Side-chain swaps in a minibinder against the molecular chaperone Tir

The binder covers a mostly helical surface of the molecular chaperone Tir from Achromobacter ruhlandii, where nonpolar side chains lie among charged and polar ones. It has 88 residues and meets the target mainly through its first two helices. All structures and binding outcomes here are computed estimates, and none has been measured.

Target sequence: MTQTRMDLHRWLEEIGGEFGWSPVLTEAGDCAFQVDEGVDLLVESHPLIDKHLALTATLGAADQDMPSRMLLACLGLNATFQVDGKFSIGYRPTAKCLTLHSRFAPEAADWNAEAFVLALTHFSLVAAQIAHGLKTGEMYAFGGAASDAQVDAPVAPAAPNYA

Starting binder: MRRRRFRRSRRALLELLFQFAKVLVSTSLRRGRSKETIEELLVEMVIRYYDPVIRFGPGDGEIYYEFPEEEDEILELFREYLNEKRRR

A model of the two together, with the target as the first chain:
């Protein structure tokens, strides 16, 4: 077990204690727990790079019944995330769900529990917000172009730019 | 009047934020951080809460969390909690 993984396990046990949760520490993933209703987080240590953690959150089901406008809103949000490069929305075909991804790979001086809590807070709140939007159908508010205009704009409506 | 779902969602997000603030305070106190340092960390937490994705984008690049407000009110709640957990 690496020092990075030991640090992660210690931090997660402290966080779980305050939340009243018991984090699940697994061989395949270092932790799985639920932050809010239906928002499950996985935090994993990078297998080769010290002080690198991957955060993944389950956002919601995206099977055949999901409206195309919701998927386009997720792509629009990904474009917005490029401003600071901290988050991305992905899709897991086998689970047919949308996911949020981030990394915690700070400068060495910021490899500490407080910085991890700040990063986890931000990630969890963004994941909870997106999951809520997916559930309620309010995703087209993303990117401030909540308006129909961006969805209707002929940016690439004739191009099969997604599979 | 309809029960507004975004008001309930906003309440749930604030509750989650406050739970994380409690974690941050407890974590910091356990490590002997000064009051000033903890207050700076709490300010940073609120900043991330209000801008989870984007800074702006006039009507086209923002995610809006419709919160009761008020950065200052949230910070006062956090400060009250911090003072309660400190013995001094």
């Amino acid at each position: 077990m690496t020092q990075t993984r030991m640090d992660l396990h210690r931090w997660l046990e402290e966080i779980g204690g305050e939340f009243g949760w018991s984090p699940v520490l697994t061989e395949a993933g270092d932790c799985a727990f639920q932050v809010d209703e239906g928002v499950d987080l996985l935090v994993e240590s990078h297998p080769l790079i010290d002080k690198h953690l991957a955060l993944t959150a389950t956002l919601g089901a995206a099977d055949q019944d999901m409206p195309s406008r919701m998927l386009l809103a997720c792509l629009g949000l990904n474009a917005t995330f490029q401003v600071d490069g901290k988050f991305s929305i992905g899709y897991r075909p086998t689970a047919k769900c949308l996911t949020l991804h981030s990394r915690f790979a700070p400068e060495a001086a910021d490899w500490n529990a407080e910085a991890f809590v700040l990063a986890l807070t931000h990630f969890s709140l963004v994941a909870a917000q997106i999951a809520h939007g997916l559930k309620t159908g309010e995703m087209y508010a993303f990117g401030g172009a909540a308006s129909d205009a961006q969805v209707d704009a002929p940016v690439a409506p004739a191009a099969p730019n997604y599979a | 009047m309809r029960r507004r779902r975004f008001r309930r969602s906003r309440r749930a997000l604030l509750e989650l934020l406050f739970q994380f603030a409690k974690v941050l305070v407890s974590t910091s106190l356990r490590r002997g951080r000064s009051k000033e340092t903890i207050e700076e960390l709490l300010v940073e937490m609120v900043i991330r809460y209000y801008d989870p994705v984007i800074r702006f984008g006039p009507g086209d690049g923002e995610i809006y969390y419709e919160f009761p407000e008020e950065e200052d009110e949230i910070l006062e709640l956090f400060r009250e909690y911090l003072n309660e957990k400190r013995r001094r």

Each trial applies its swaps to the best design so far and is compared with it. Swaps are always in the binder, and the residues they touch belong to the target.

Trial 1. Binder Leu13, in helix 1, rests on target Ala128, Pro52 in helix 2 meets Val126, and Ile63 in helix 3 grazes Gln129. What do L13F, P52F and I63V do?

Result: The variant is predicted to bind far worse and is dropped. Phe13 adds target Gln129 and His132, Phe52 also reaches Gln129, and Val63 makes no stable contact. The binder moves, perhaps because two bulky rings crowd the same patch.

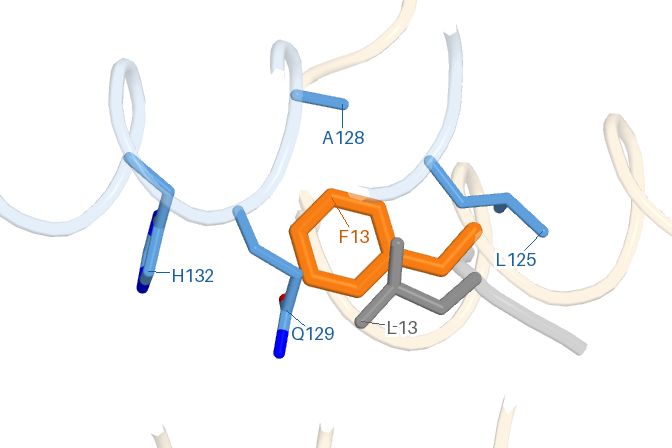
L13F beside target Leu125, Ala128, Gln129 and His132, with the old side chain gray, the new one orange and target residues blue. Only one of the repeated predictions is pictured each time, with dashes for its possible hydrogen bonds; a bond that most other predictions lack is treated as absent in the text.

Trial 2. In helix 1, binder Phe20 sits against target Phe19, Leu120, Thr121 and Ser124. Arg30 forms salt bridges with Glu14 and Glu18, while Arg31 pairs with Glu14 and touches Ala113. How do F20M, R30Y and R31A fare?

Result: A large predicted loss rules them out. The binder cannot be placed reliably, so its new contacts are unknown. Losing the ring, the positive charges or both could be responsible.

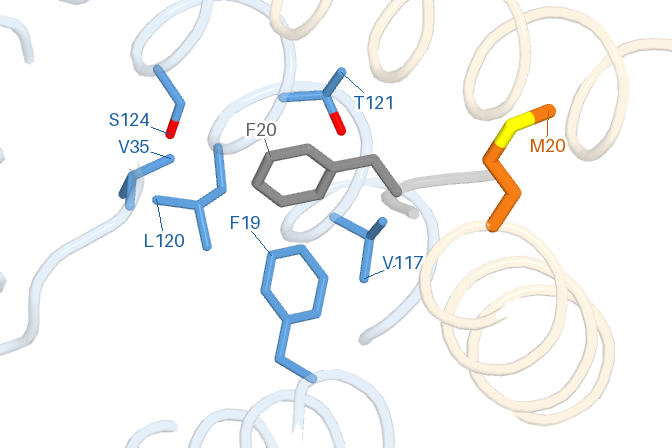
F20M laid onto the earlier design's pose, near target Phe19, Leu120, Thr121 and Ser124.

Trial 3. Binder Phe20 occupies that same site, Arg48 in helix 2 lies on target Leu118 and His122, and Tyr65 in helix 3 has no regular partner. What follows from F20V, R48I and Y65L?

Result: The modelled interface deteriorates, and the starting design stays. Val20 reaches only target Phe19, Ile48 retains the arginine's partners, and Leu65 stays uninvolved. Valine is probably too small to replace the ring, and the binder settles differently.

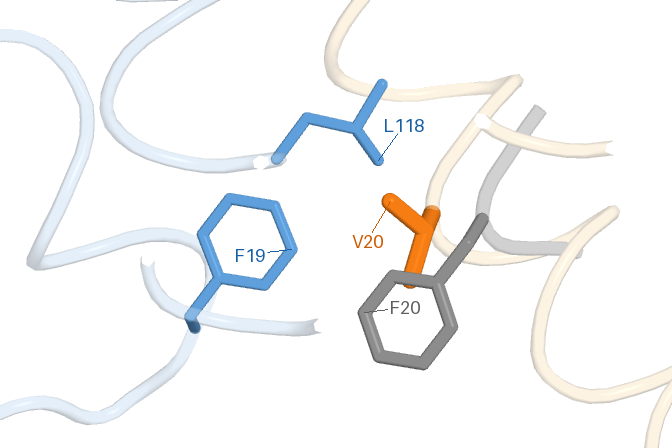
F20V near target Phe19 and Leu118, with the old binder laid onto the new pose.

Trial 4. Binder Leu13 touches target Ala128, and Arg48 spans Leu118 and His122. What happens with L13K and R48N?

Result: The pair is predicted to bind more weakly and is discarded. The binder shifts, Lys13 only brushes target Leu125 and Gln129, and Asn48 keeps His122 but loses Leu118. Both swaps plausibly give up useful nonpolar contact.

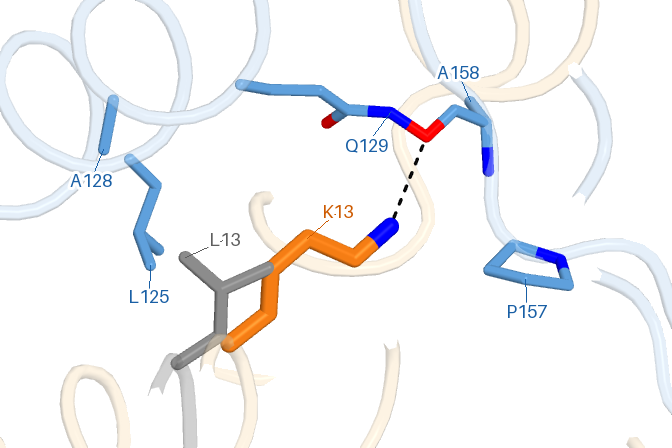
L13K near target Leu125, Ala128 and Gln129.

Trial 5. Binder Phe20 nestles among target Phe19, Leu120, Thr121 and Ser124, and Arg31 pairs with Glu14. What is the effect of F20Q and R31K?

Result: The variant scores far below the best design so far and is dropped, with no trustworthy binding position. Lysine preserves the charge at 31, so suspicion falls on placing a polar amide in the ring's largely nonpolar site.

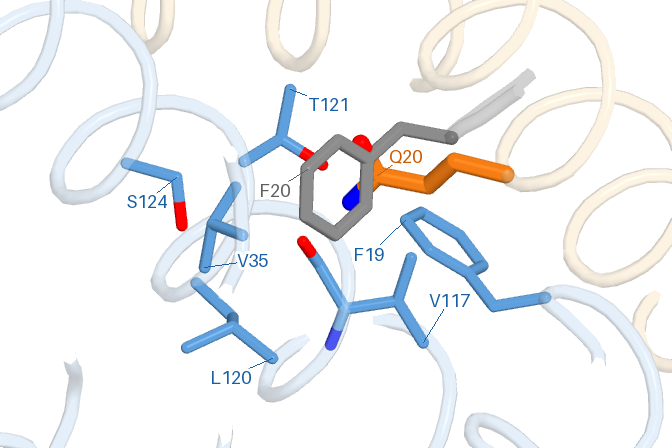
F20Q laid onto the earlier design's pose, near target Phe19, Leu120, Thr121 and Ser124.

Trial 6. Binder Thr27, in helix 1, contacts target Ala113 and Glu114, and Arg48 contacts Leu118 and His122. How do T27I and R48I compare?

Result: The design is predicted to bind better, and both swaps carry forward. In a shifted position, Ile27 lies against target Glu14, Ile48 adds Thr121, and binder Asp51 gains a hydrogen bond to target His122. Added nonpolar surface may help, though neither swap can be credited alone. R48I also appears in trial 3, which suggests that its companions cause the loss there.

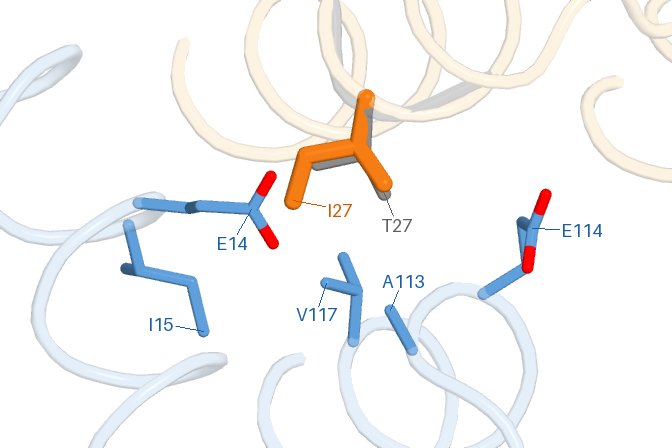
T27I among target Glu14, Ile15, Ala113, Glu114 and Val117.

Trial 7. Binder Ala12 in helix 1 and Pro52 in helix 2 currently lack stable partners, while Met45 in helix 2 covers target Leu118 and Thr121. What comes of A12R, M45L and P52V?

Result: The modelled interface improves, making this the best design so far. Arg12 forms a salt bridge with target Asp36 and a hydrogen bond with His132. Leu45 keeps the methionine's partners, and Val52 meets Leu125. As the binder resettles, its Arg55 reaches target Phe81. Engaging two idle positions is a likely reason, and removing a proline may also steady the helix.

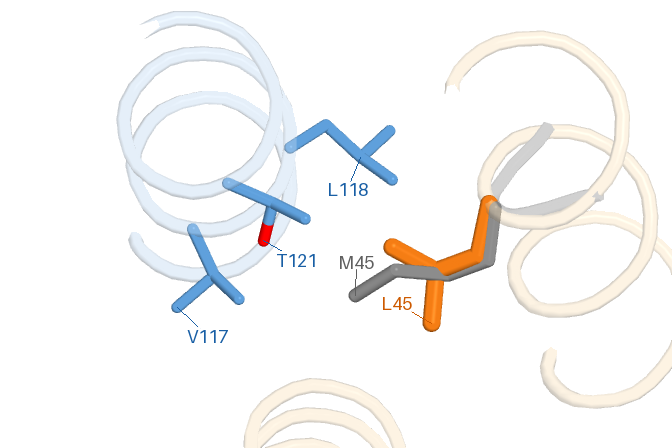
M45L beside target Val117, Leu118 and Thr121.

Trial 8. In helix 1, binder Arg5 pairs with target Glu138 and Gln19 leans on target Phe19, while Gly57, in a loop, skims Tyr140 and Ala141. What do R5I, Q19K and G57F bring?

Result: Predicted binding is about the same, so none is kept. Ile5 loses the salt bridge, Lys19 stays on target Phe19, and Phe57 finds Gln129. Either the bridge matters little or the new contact offsets it.

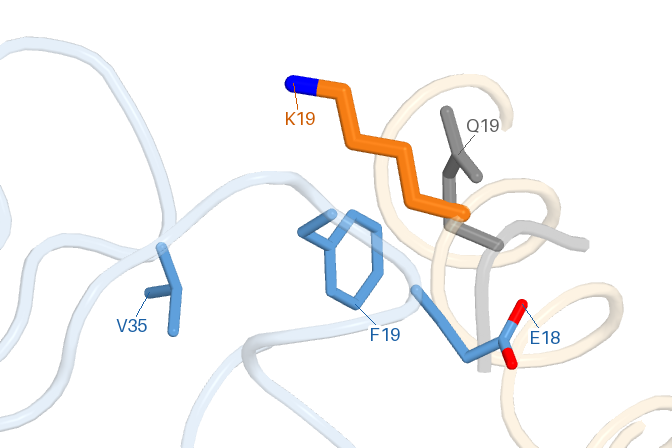
Q19K near target Glu18, Phe19 and Val35.

Trial 9. In helix 2, binder Leu41 touches target Glu114 and Ile48 touches Leu118 and His122, while Pro58, in a loop, grazes Tyr140. How do L41V, I48E and P58M turn out?

Result: The variant scores level with the best design so far, which stays. Val41 turns to target Leu118, and Met58 meets Gln129. Glu48 keeps its predecessor's partners and hydrogen-bonds to the His122 backbone. It is longer than the asparagine tried earlier, so reaching Leu118 may matter more than charge.

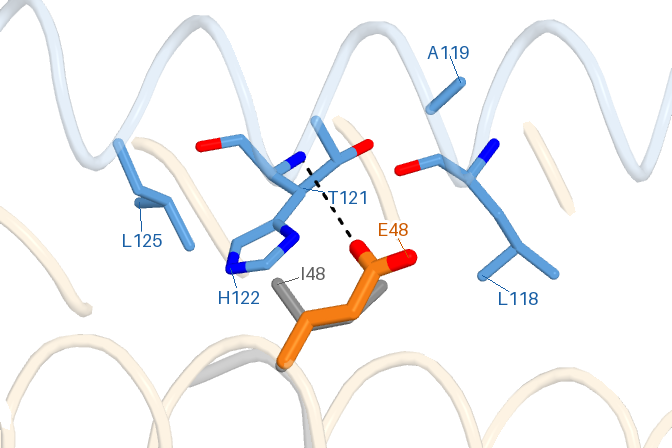
I48E beside target Leu118, Thr121 and His122.

Trial 10. Binder Leu13 now lies on target Leu125 and Gln129, and Leu45 on Leu118 and Thr121. Arg55, in helix 2, contacts Phe81 and Phe142 and pairs with Asp84. What about L13A, L45I and R55H?

Result: There is no clear predicted gain or loss, and the swaps are set aside. Ala13 makes only faint contact, and Ile45 keeps the same partners. His55 holds target Phe81 and hydrogen-bonds to Thr80, but lets go of Asp84 and Phe142. Position 13 seems to accept a small side chain more readily than a bulky or charged one.

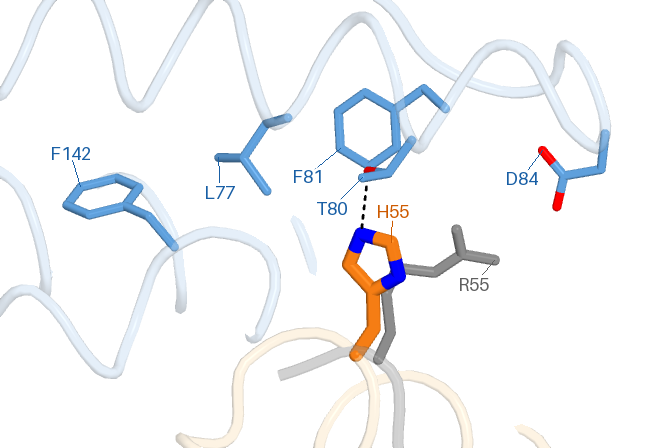
R55H near target Thr80, Phe81, Asp84 and Phe142.

Trial 11. Binder Gln19 touches target Phe19, and Val23, one helical turn along, fits among Ile15, Glu18, Phe19 and Val117. What is the outcome of Q19K and V23A?

Result: The prediction hardly moves, and neither swap is adopted. Lys19 preserves its contact, while Ala23 retains only target Ile15 and Glu18. The contacts do not explain why trimming such a well-surrounded residue costs so little.

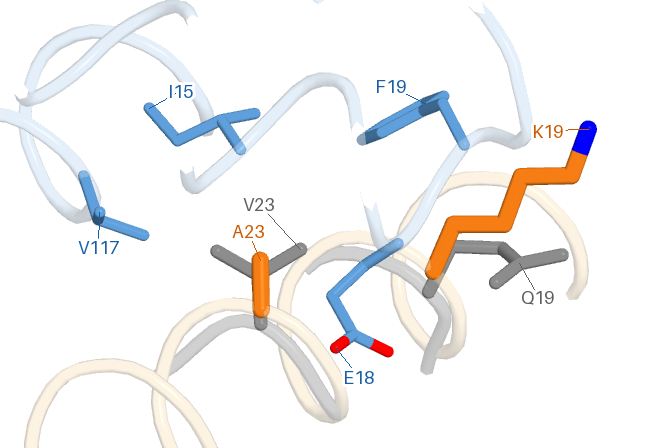
V23A and Q19K beside target Ile15, Glu18, Phe19 and Val117.

Trial 12. Binder Gln19 rests on target Phe19, and Thr37 in helix 2 has no lasting contact. How does Q19K do alongside T37E?

Result: The pair is predicted to bind about as well and is not kept. Glu37 stays out of the interface, and Lys19 still meets target Phe19. The carbon stem of either lysine or glutamine can probably cover that ring.

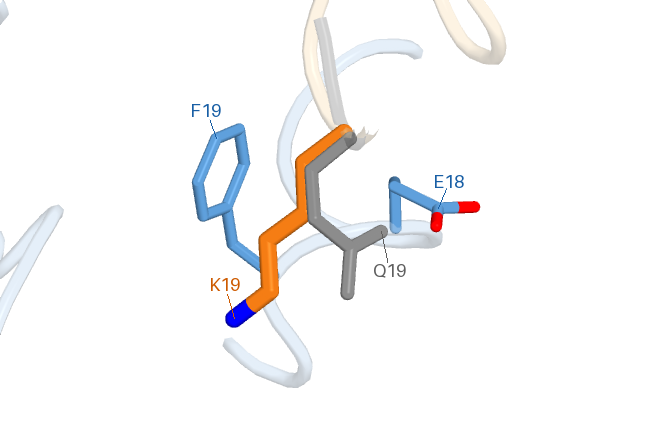
Q19K next to target Glu18 and Phe19.

Trial 13. Binder Arg31 pairs with target Glu14 but also sits near the positive Arg10. Leu41 touches Glu114, and Ile48 touches Leu118 and His122. What do R31H, L41E and I48L do?

Result: The variant scores about even, leaving the best design so far in place. His31 hydrogen-bonds to target Glu14 and Glu114, Glu41 brings its negative charge close to Glu114, and Leu48 retains its partners. The binder shifts, and its first residues reach the target's tail. Relieving one repulsion while creating another may balance out.

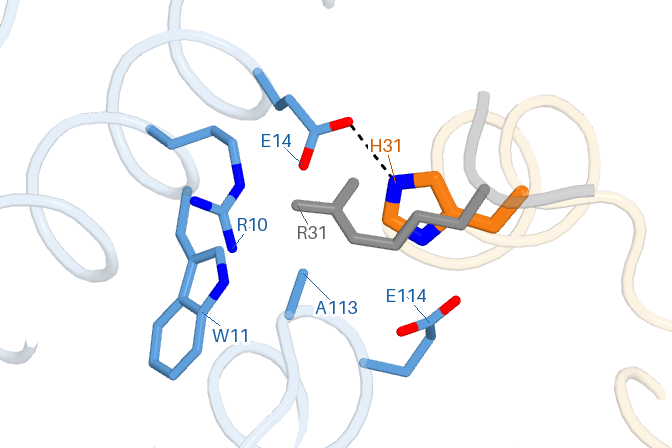
R31H near target Arg10, Glu14 and Glu114.

Trial 14. Binder Arg2, in helix 1, lies on target Tyr140. In helix 2, Ile54 meets Phe142, and Arg55 engages Phe81, Asp84 and Phe142. What follows from R2I, I54K and R55T?

Result: Predicted binding holds steady, and the swaps are left behind. Ile2 and Lys54 disengage, and Thr55 only skims target Phe81 and Gly143. Binder Phe56 picks up target Phe142, which may compensate at an apparently adaptable edge.

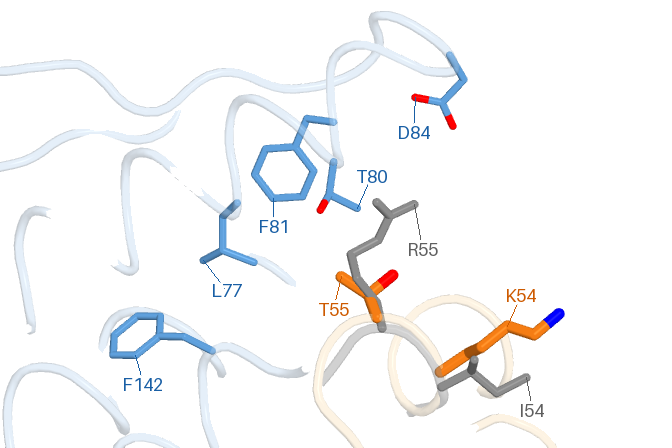
R55T and I54K near target Phe81, Asp84 and Phe142.

Trial 15. Binder Arg31 sits by target Arg10 and Glu14, Ile48 covers Leu118 and His122, and Gly57 brushes Tyr140 and Ala141. How do R31A, I48L and G57Q fare?

Result: The modelled interface is neither better nor worse, so nothing carries forward. Ala31 only grazes target Glu114, Leu48 keeps its partners, and Gln57 finds none. The salt bridge at 31 looks dispensable here, which points toward the loss of binder Phe20 as the main problem in trials 2 and 5.

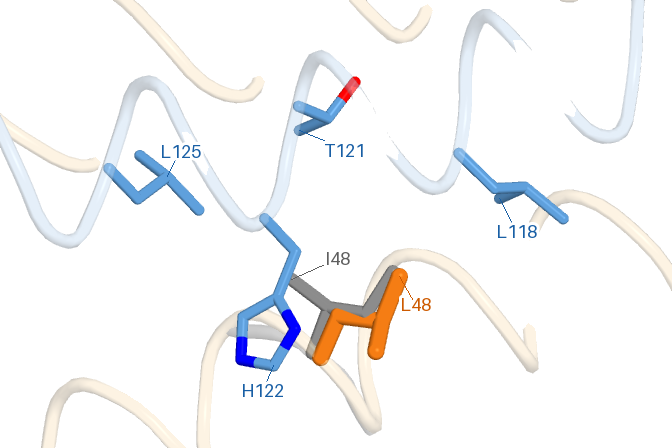
I48L beside target Leu118, Thr121, His122 and Leu125.

Trial 16. Binder Arg2 contacts target Tyr140, and Glu44 in helix 2 leans on Leu118. What happens with R2I and E44M?

Result: The variant scores much like the best design so far, which remains. Ile2 loses contact, and Met44 stays on target Leu118. The glutamate's carbon stem may already supply the nonpolar contact available there.

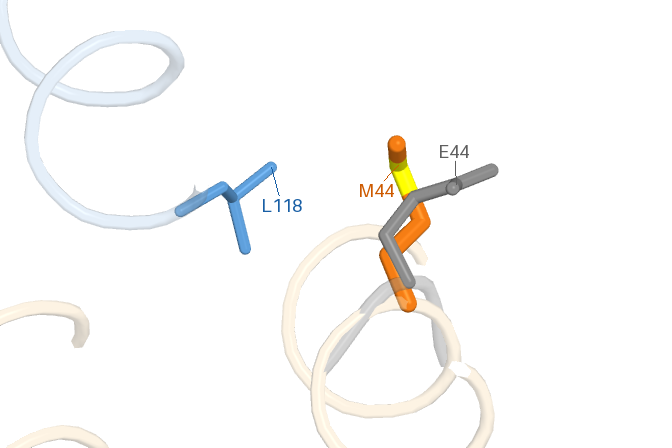
E44M against target Leu118.

Trial 17. Binder Arg30 forms a salt bridge with target Glu14, and Leu41 rests on Glu114. What is the effect of R30K and L41K?

Result: Predicted binding is essentially unchanged, and both swaps are dropped. Lys30 has only slight contact with target Glu14, as does Lys41 with Leu118. These positions probably contribute little, since exposed salt bridges compete with water and position 41 has also accepted valine and glutamate.

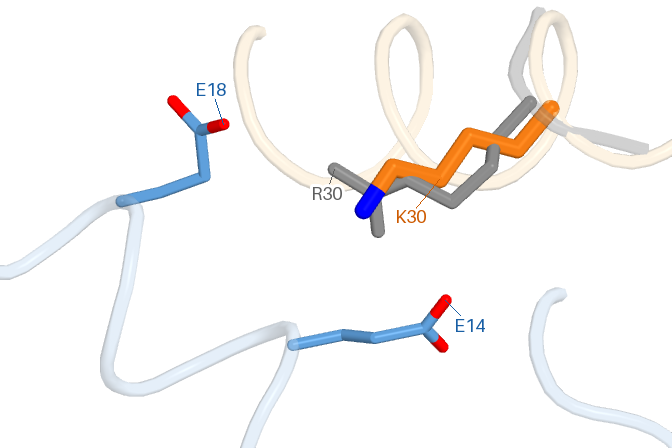
R30K near target Glu14 and Glu18.

Trial 18. Binder Arg12 engages target Asp36 and His132, and Phe20 sits against Phe19, Leu120, Thr121 and Ser124. How do R12Y and F20Y compare?

Result: The pair is predicted to bind about equally well and is not adopted. Tyr12 hydrogen-bonds to the backbone of target Val35 and lies against Asp36 and Ala128. Tyr20 keeps all the phenylalanine's partners and adds a hydrogen bond to Ser124. Set against methionine, valine and glutamine, this suggests that the aromatic ring is what the site needs.

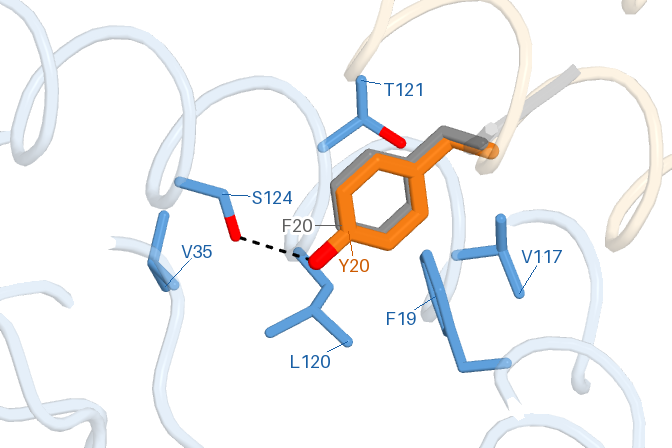
F20Y among target Phe19, Leu120, Thr121 and Ser124.

The overall best is the design from trial 7, carrying A12R, T27I, M45L, R48I and P52V. It is predicted to bind far better than the start, and its interface is modelled with confidence.

Final binder: MRRRRFRRSRRRLLELLFQFAKVLVSISLRRGRSKETIEELLVELVIIYYDVVIRFGPGDGEIYYEFPEEEDEILELFREYLNEKRRR

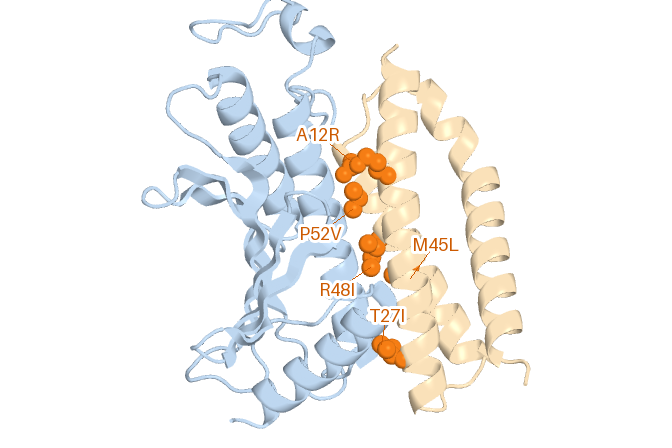
The whole final complex, with the target pale blue, the binder pale orange and the side chains that differ from the start as orange spheres.

For this target, the predictions most clearly favor phenylalanine or tyrosine at binder position 20, against target Phe19, Leu120, Thr121 and Ser124. Around that anchor they favor aliphatic side chains: isoleucine at 27 near target Ala113 and Val117, leucine or isoleucine at 45 on Leu118 and Thr121, and valine at 52 on Leu125. Binder position 48 suits a side chain that reaches both target Leu118 and His122, such as isoleucine, leucine or glutamate. Position 12 suits arginine or tyrosine extending toward target Asp36. The salt bridges from binder positions 5, 30, 31 and 55 appear more negotiable.

The predictions argue against losing the ring at binder position 20, and more tentatively against phenylalanine or lysine at 13, phenylalanine at 52 and asparagine at 48. Each of these preferences is an inference, because the swaps are always tried in combination.